Nanobody variants against an actinomycete subtilisin inhibitor domain

The site posed a problem of mixed chemistry. On this subtilisin inhibitor domain-containing protein from Actinomycetes, strands carrying phenylalanine, isoleucine and leucine also carry arginine and aspartate, and a largely polar loop lies next to them. A binder had to cover hydrophobic side chains while accommodating charges of both signs. All structures and binding effects described here are model predictions, and experiments might show something different.

Target sequence: MSVRTTVVVATAAALTVLPMAPAGADEPGQGRLFLTVSGVQDTWIRGLQLACPGPGHHPHAGEACASLARAHGDPGALTGDRHLCTREYDPVTASADGTWHGRVVNWRKTFPNACALESATGRVFQF

Starting nanobody (VHH) sequence: QVQLVESGGGVVQPGRSLRLSCAASGFTRSIIYVGWYRQAPGKQRELVASIWIIFGEINYADSVKGRFTISRDNSKNTMYLQMNSLKPEDTAVYYCATLRPEPGVDSFILHWGQGTQVTVSS

A model of the two together, with the target as the first chain:
Amino acid sequence: MSVRTTVVVATAAALTVLPMAPAGADEPGQGRLFLTVSGVQDTWIRGLQLACPGPGHHPHAGEACASLARAHGDPGALTGDRHLCTREYDPVTASADGTWHGRVVNWRKTFPNACALESATGRVFQF
Amino acid sequence: QVQLVESGGGVVQPGRSLRLSCAASGFTRSIIYVGWYRQAPGKQRELVASIWIIFGEINYADSVKGRFTISRDNSKNTMYLQMNSLKPEDTAVYYCATLRPEPGVDSFILHWGQGTQVTVSS
């Protein structure tokens, strides 16, 4: 909850919290996203954290991380297999929040059904 | 152990107000979602109001817009539902719910409180 306050302090203390990788000025290959999928009126919600690279509990973590890397961490730029879907209207909302290679990710989009979500985003939200 | 306890329900006349409270305990990380739901006898549970904290987004069911207000008090770790201009159709058990991610858990689903009864009778 205090992430915004911690971020403000981190500008002055950024060097004090850098006991991380000695890789200098970049964070290659590191992404951490909290992913959710929810139904109409949020009567059900599923969520998990995806780490790229892992470890993590995403059932398709390798494929999900590869897809996000091709999209440069932008869930809006994901491409699925574009398979055919029924036109049933049972909307689902997908979201991603976190960081990808040091960049903030805050994304959400509603799809007309779960098949449309999978067709557009591949395995990233399949958990 | 996460626990959610609702309070503030009761029997009121139409047009009156109630404020429901949801006390949360056992959280080790920030709450990312708060929802108030209701279930009338013989009906399915439905969303009344929600806060997606990580998105800064508040949602209301159409049937309660303008009458109900969801809010939080971070200092008390308590969530509220202010219900004004109550109608008989608002009669239900009201539940608060939250979603939190935990390392090492495969899935995150809604975690529910025990519920508090609201009865609006003419």
């Amino acid at each position: 909850m205090s992430v915004r306050t911690t971020v403000v302090v981190a500008t002055a203390a950024a060097l004090t919290v850098l006991p991380m990788a000695p890789a200098g000025a970049d964070e290659p290959g590191q992404g951490r996203l909290f992913l959710t999928v929810s139904g109409v009126q949020d009567t059900w919600i599923r969520g998990l954290q995806l780490a790229c690279p892992g470890p993590g509990h995403h059932p398709h973590a390798g494929e999900a991380c590869a897809s996000l890397a091709r999209a440069h961490g932008d869930p809006g730029a994901l491409t699925g297999d574009r398979h055919l879907c029924t036109r049933e209207y049972d909307p689902v909302t997908a979201s991603a929040d976190g960081t990808w290679h040091g960049r903030v990710v805050n994304w959400r989009k509603t799809f007309p059904n779960a098949c449309a979500l999978e067709s557009a985003t591949g395995r990233v939200f399949q958990f | 152990q996460v626990q959610l306890v609702e309070s503030g329900g009761g029997v009121v006349q139409p047009g009156r107000s109630l404020r429901l409270s949801c006390a949360a305990s056992g959280f080790t990380r920030s709450i990312i979602y708060v929802g108030w739901y209701r279930q009338a006898p013989g009906k399915q549970r439905e969303l009344v109001a929600s806060i997606w904290i990580i998105f800064g987004e508040i949602n209301y069911a159409d049937s309660v817009k303008g009458r109900f207000t969801i809010s939080r008090d971070n200092s008390k770790n308590t969530m509220y539902l202010q219900m004004n201009s109550l109608k008989p159709e608002d009669t239900a058990v009201y539940y608060c719910a939250t979603l939190r991610p935990e390392p090492g858990v495969d899935s995150f689903i809604l975690h529910w409180g025990q519920g508090t009864q609201v009865t609006v009778s003419s």

Residues are numbered sequentially along each chain, not by an antibody scheme. Every mutation was in the binder, and each trial was compared with the parent, the best design up to that point.

Trial 1 made the charge reversal Glu57→Arg in CDR2, and the variant was predicted to bind far better. Glu57 had formed a salt bridge with target Arg108. Arg57 paired with target Asp97 instead, although it lay near the positive charge of Arg108. The binder framework also gained contacts with the target loop: Tyr37 with Thr43, Glu46 with Gln41, and Leu47 through a backbone hydrogen bond to Gln41. Binder Tyr33 and Trp52 lost interactions with target Asp42, and binder Ile54 left Asp97. The gain may have reflected this wider resettling as well as the new charge pair. The variant became the parent.

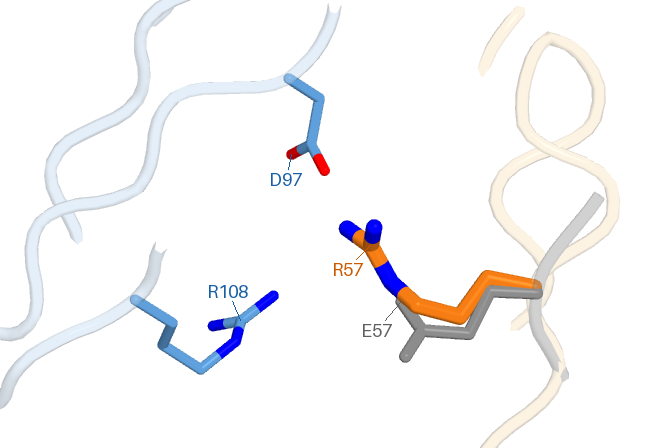
Glu57→Arg with the old binder laid onto the new pose, showing the old side chain in gray, the new one in orange, and target Asp97 and Arg108 in blue. Only one of the repeated predictions is pictured each time, with dashes for its possible hydrogen bonds; a bond that most other predictions lack is treated as absent in the text.

Trial 2 combined Thr28→Leu + Tyr33→Phe + Ile53→Leu + Phe55→Tyr across CDR1 and CDR2, and was predicted to bind far worse. In the parent, Tyr33 had rested against target Ile45, and Phe55 against target Phe34 and Asp97, while Thr28 and Ile53 had no lasting contact. The variant could not be placed reliably on the target, so there were no new contacts to interpret, and no single mutation could be blamed. The parent was kept.

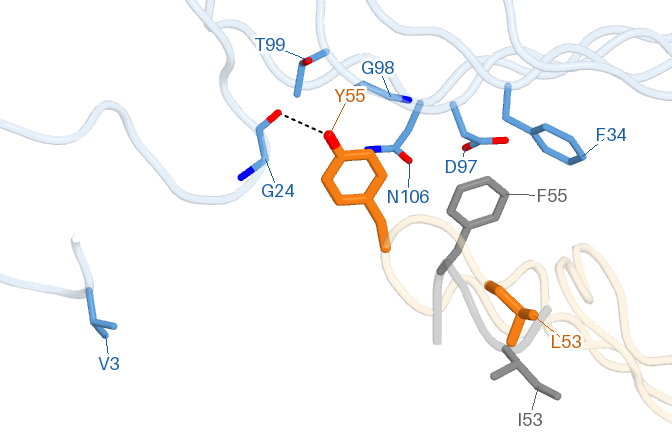
Phe55→Tyr and Ile53→Leu, with target residues including Phe34, Asp97 and Asn106.

Trial 3, Ser30→Thr in CDR1, left predicted binding about the same. Neither side chain engaged the target consistently, so the added methyl group presumably had nothing to pack against. Ser30 was retained.

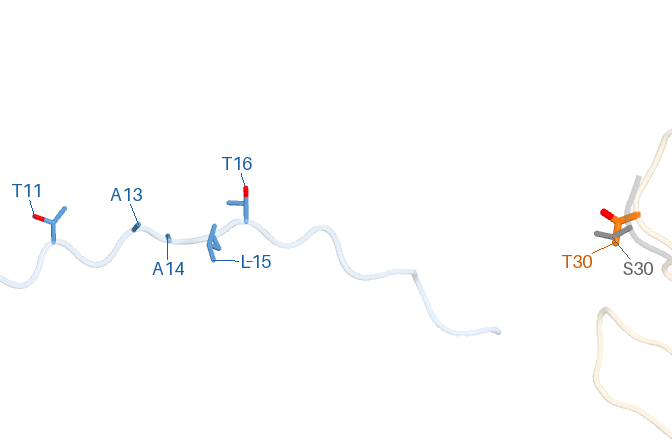
Ser30→Thr, with target Thr11, Ala13, Ala14, Leu15 and Thr16.

Trial 4 tried Ser30→Asp at the same position, and the prediction was again essentially unchanged. Aspartate found no stable partner either, suggesting a position outside the working interface that tolerated a negative charge. The mutation was not carried forward.

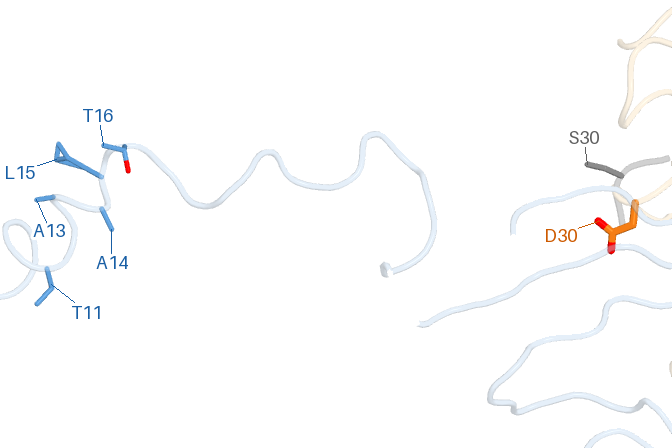
Ser30→Asp, with target Thr11 and the stretch from Ala13 to Thr16.

In trial 5, Glu102→Tyr in CDR3 gave a design predicted to bind worse. Glu102 had made a salt bridge with target Arg46, whereas the tyrosine made no persistent contact. The likely cost was a charge pair given up with no aromatic packing in return. Glu102 stayed.

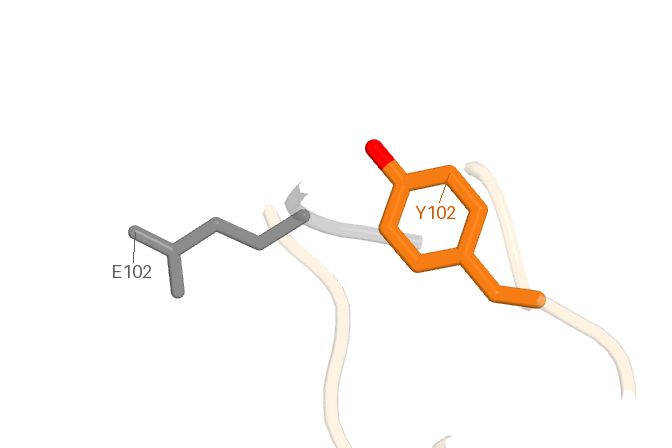
Glu102→Tyr with the old binder laid onto the new pose and no target residue near enough to draw.

Trial 6 introduced Trp52→Asp in CDR2 and was predicted to bind far worse. The indole had lain against target Phe34 and Thr36, and with aspartate no dependable binding pose emerged. A short carboxylate covers little surface and is costly to remove from water, which probably made it a poor substitute on this part of the strands. Trp52 was kept.

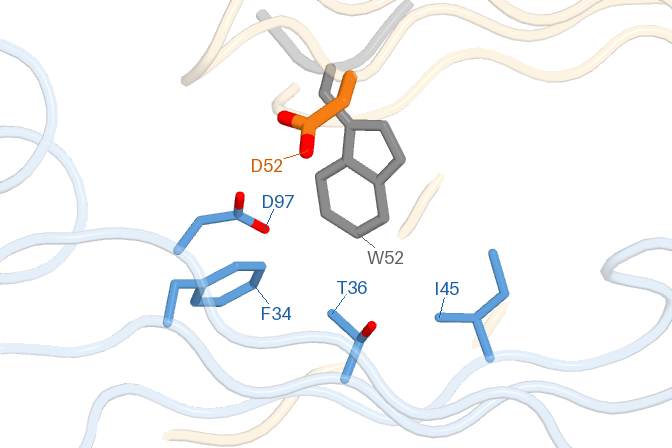
Trp52→Asp, with target Phe34, Thr36, Ile45 and Asp97.

With Arg57→His in CDR2, trial 7 was predicted to bind worse. The salt bridge to target Asp97 disappeared, and histidine only grazed target Asn106. Binder Glu46 also lost its contact with target Gln41. Being shorter and mostly neutral, histidine seemed unable to stand in for the reach and charge of arginine, which remained in the parent.

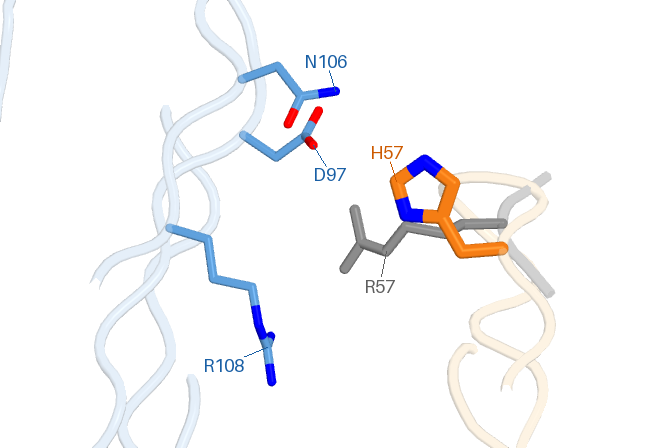
Arg57→His, with target Asp97, Asn106 and Arg108.

Trial 8 made Leu110→Phe in CDR3, and predicted binding was far worse. Leu110 had nestled against target Trp44 and Ile45, but the phenylalanine variant had no well-defined placement. Since both residues are hydrophobic, the result pointed to shape: a larger, rigid ring may not have fitted where the branched leucine did. The parent was unchanged.

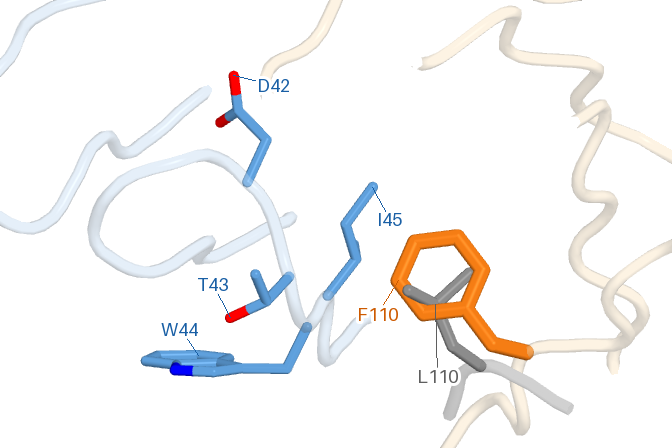
Leu110→Phe, with target Asp42, Thr43, Trp44 and Ile45.

Trial 9 made Ser107→Leu, also in CDR3, and this design was predicted to bind better. Serine had touched target Leu48 alone. Leucine kept that contact and extended to target Phe127. Replacing a small hydroxyl side chain with a larger aliphatic one plausibly buried more of these two hydrophobic residues. Leu107 joined Arg57 in the parent.

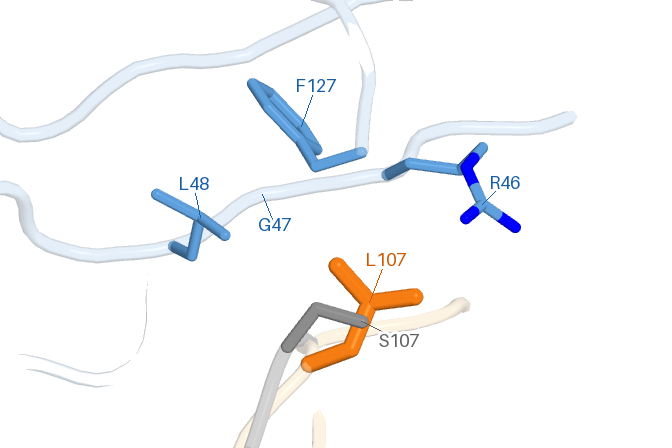
Ser107→Leu, with target Arg46, Gly47, Leu48 and Phe127.

In trial 10, Arg29→Ser in CDR1 made no appreciable difference to predicted binding. Neither residue held a contact with the target, consistent with the long, charged side chain contributing little there. Arg29 was left in place.

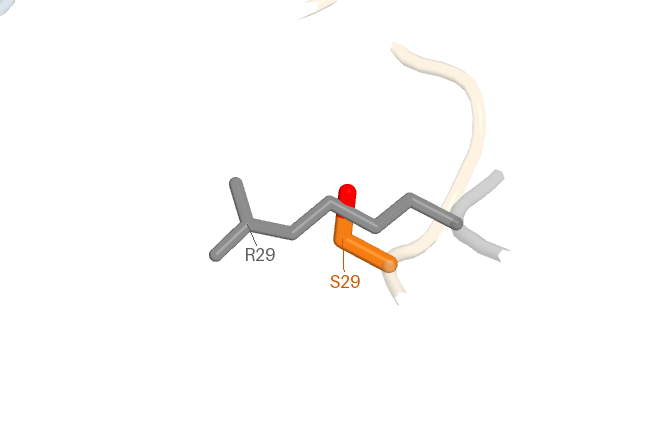
Arg29→Ser, with no target residue close enough to be shown.

Trial 11 combined Tyr33→Phe in CDR1 with Leu107→Phe + Phe108→Tyr + Leu110→Met in CDR3, and was predicted to bind worse. Each new residue kept its predecessor's target partners: Ile45 for position 33, Leu48 and Phe127 for 107, Phe34 and Gly47 for 108, and Trp44 and Ile45 for 110. The backbone hydrogen bond between position 108 and target Gly47 also survived. The losses lay elsewhere, as binder Glu46, Phe55 and Trp112 parted from target Gln41, Phe34 and Thr43, respectively. Several conservative changes may together have shifted the fit, but their effects could not be separated. The set was dropped.

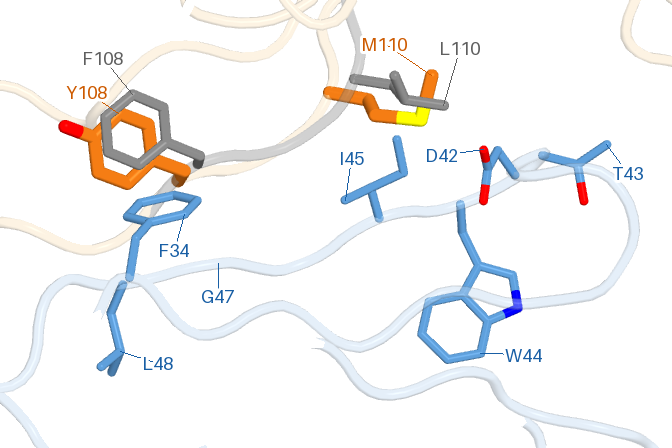
Phe108→Tyr and Leu110→Met, with target residues including Phe34, Trp44, Ile45 and Gly47.

Trial 12, Phe55→Thr in CDR2, was predicted to bind about as well as the parent. Phenylalanine had contacted target Phe34 and Asp97, while threonine reached only Asp97. Binder Leu99 picked up a contact with Phe34, perhaps compensating. Binder Glu46 and Trp112 lost their contacts with the target loop, and Arg57 lost its salt bridge to target Asp97. That bridge was therefore apparently dispensable in this setting. The parent kept Phe55.

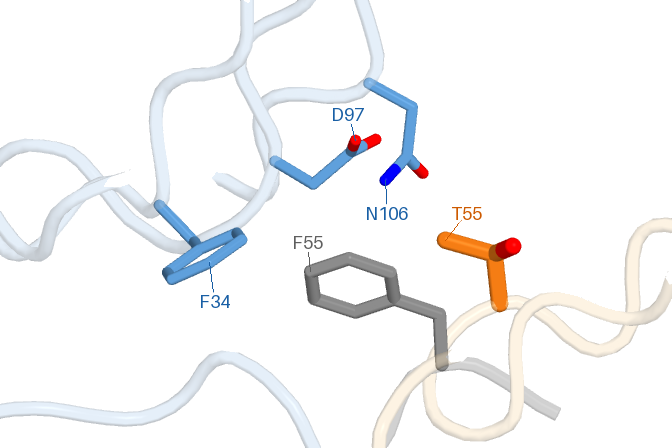
Phe55→Thr, with target Phe34, Asp97 and Asn106.

Trial 13 applied Arg57→Glu in CDR2, and the result was predicted to bind worse. The pairing with target Asp97 was gone, and glutamate merely brushed target Arg108 without re-forming the salt bridge of the starting design. Binder Glu46 and Trp112 again lost touch with target Gln41 and Thr43. Similar losses had been tolerated in trial 12, so the penalty may have come from placing a negative charge in the neighbourhood of Asp97. Arg57 was retained.

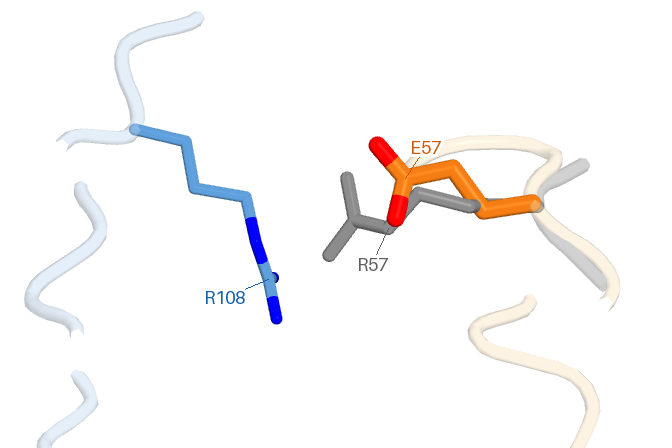
Arg57→Glu with the old binder laid onto the new pose, and target Arg108.

For Leu110→Pro in CDR3, trial 14, the prediction was far worse binding. Leucine's packing against target Trp44 and Ile45 gave way to a complex with no trustworthy arrangement. Proline has less reach and restricts the backbone, and either could have disturbed the loop. Together with trial 8, this suggested a position with narrow requirements for shape. Leu110 stayed.

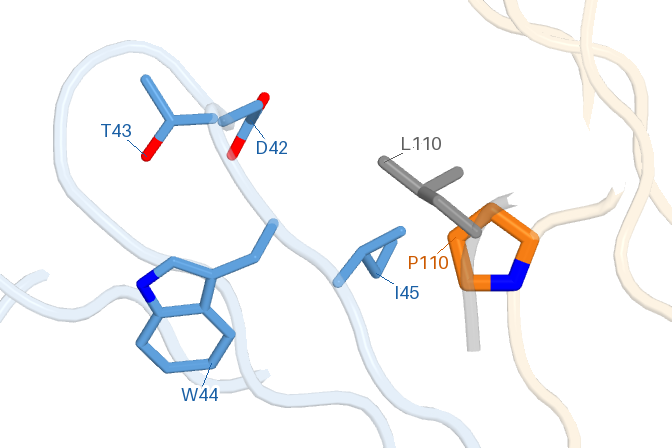
Leu110→Pro, with the target segment from Asp42 to Ile45.

Trial 15 combined Ile32→Arg + Tyr33→Phe + Phe55→Thr + Arg100→Ala across all three CDRs, and was predicted to bind better. Arg32 lay against target Phe34 as isoleucine had, and Phe33 kept the contact with target Ile45. Thr55 touched target Asp97 but no longer Phe34, and position 100 had no regular partner before or after. Binder Trp52 gained packing with target Arg108, and binder Leu99 with Phe34. The Arg57 salt bridge and the loop contacts of binder Glu46 and Trp112 were lost.

Arginine can stack favourably on aromatic rings, which might have helped at both new arginine–aromatic contacts. Still, no single mutation could be credited: Phe55→Thr had been neutral alone, and the others were never isolated. All four were carried forward.

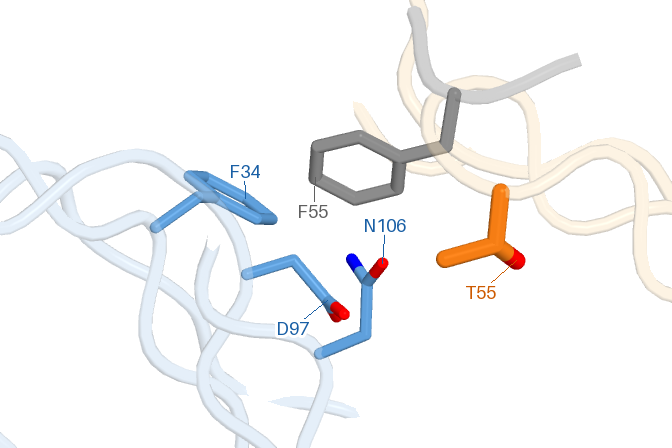
Phe55→Thr within the combined variant, with target Phe34, Asp97 and Asn106.

Trial 16 introduced Leu99→Glu in CDR3, and the design was predicted to bind far worse. Leu99 had spanned target Phe34 and Ile45, and the glutamate variant settled into no reliable pose. Burying an unpaired charge between two hydrophobic side chains was the probable difficulty. The parent was kept.

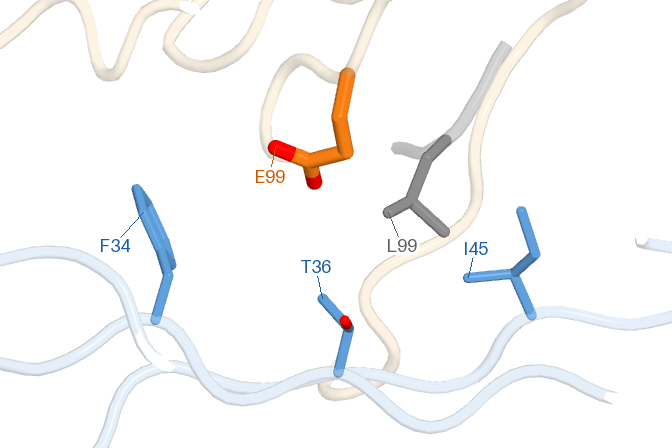
Leu99→Glu, with target Phe34, Thr36 and Ile45.

The best design overall came from trial 15 and was predicted to bind far better than the start, with a confidently modelled interface. It carried Ile32→Arg + Tyr33→Phe + Phe55→Thr + Glu57→Arg + Arg100→Ala + Ser107→Leu.

Final sequence: QVQLVESGGGVVQPGRSLRLSCAASGFTRSIRFVGWYRQAPGKQRELVASIWIITGRINYADSVKGRFTISRDNSKNTMYLQMNSLKPEDTAVYYCATLAPEPGVDLFILHWGQGTQVTVSS

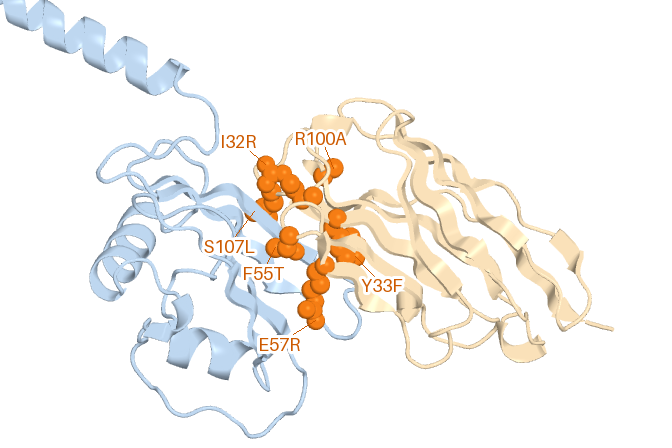
The whole final complex, with the target in pale blue, the binder in pale orange, and side chains that differ from the start as orange spheres.

For this target, the predictions favored well-fitted hydrophobic cover over Phe34, Ile45 and their neighbours. In the binder, that meant a large aromatic at 52, leucines at 99 and 110, and leucine rather than serine at 107 to reach target Leu48 and Phe127. Binder Arg32, Phe33, Ile54 and Phe108 completed the cover. Hydrogen bonds tied binder Phe108, Tyr37, Leu47 and Asp106 to target Gly47, Asp42, Gln41 and His57, respectively, though their contributions were not tested separately.

Among charged positions, the predictions preferred arginine to glutamate or histidine at binder position 57, and glutamate to tyrosine at 102, although neither salt bridge appeared in the final interface. Positions 29 and 30 tolerated the changes tried, and 55 accepted threonine in place of phenylalanine. The changes to avoid, according to the predictions, were acidic side chains at 52 or 99 and phenylalanine or proline at 110.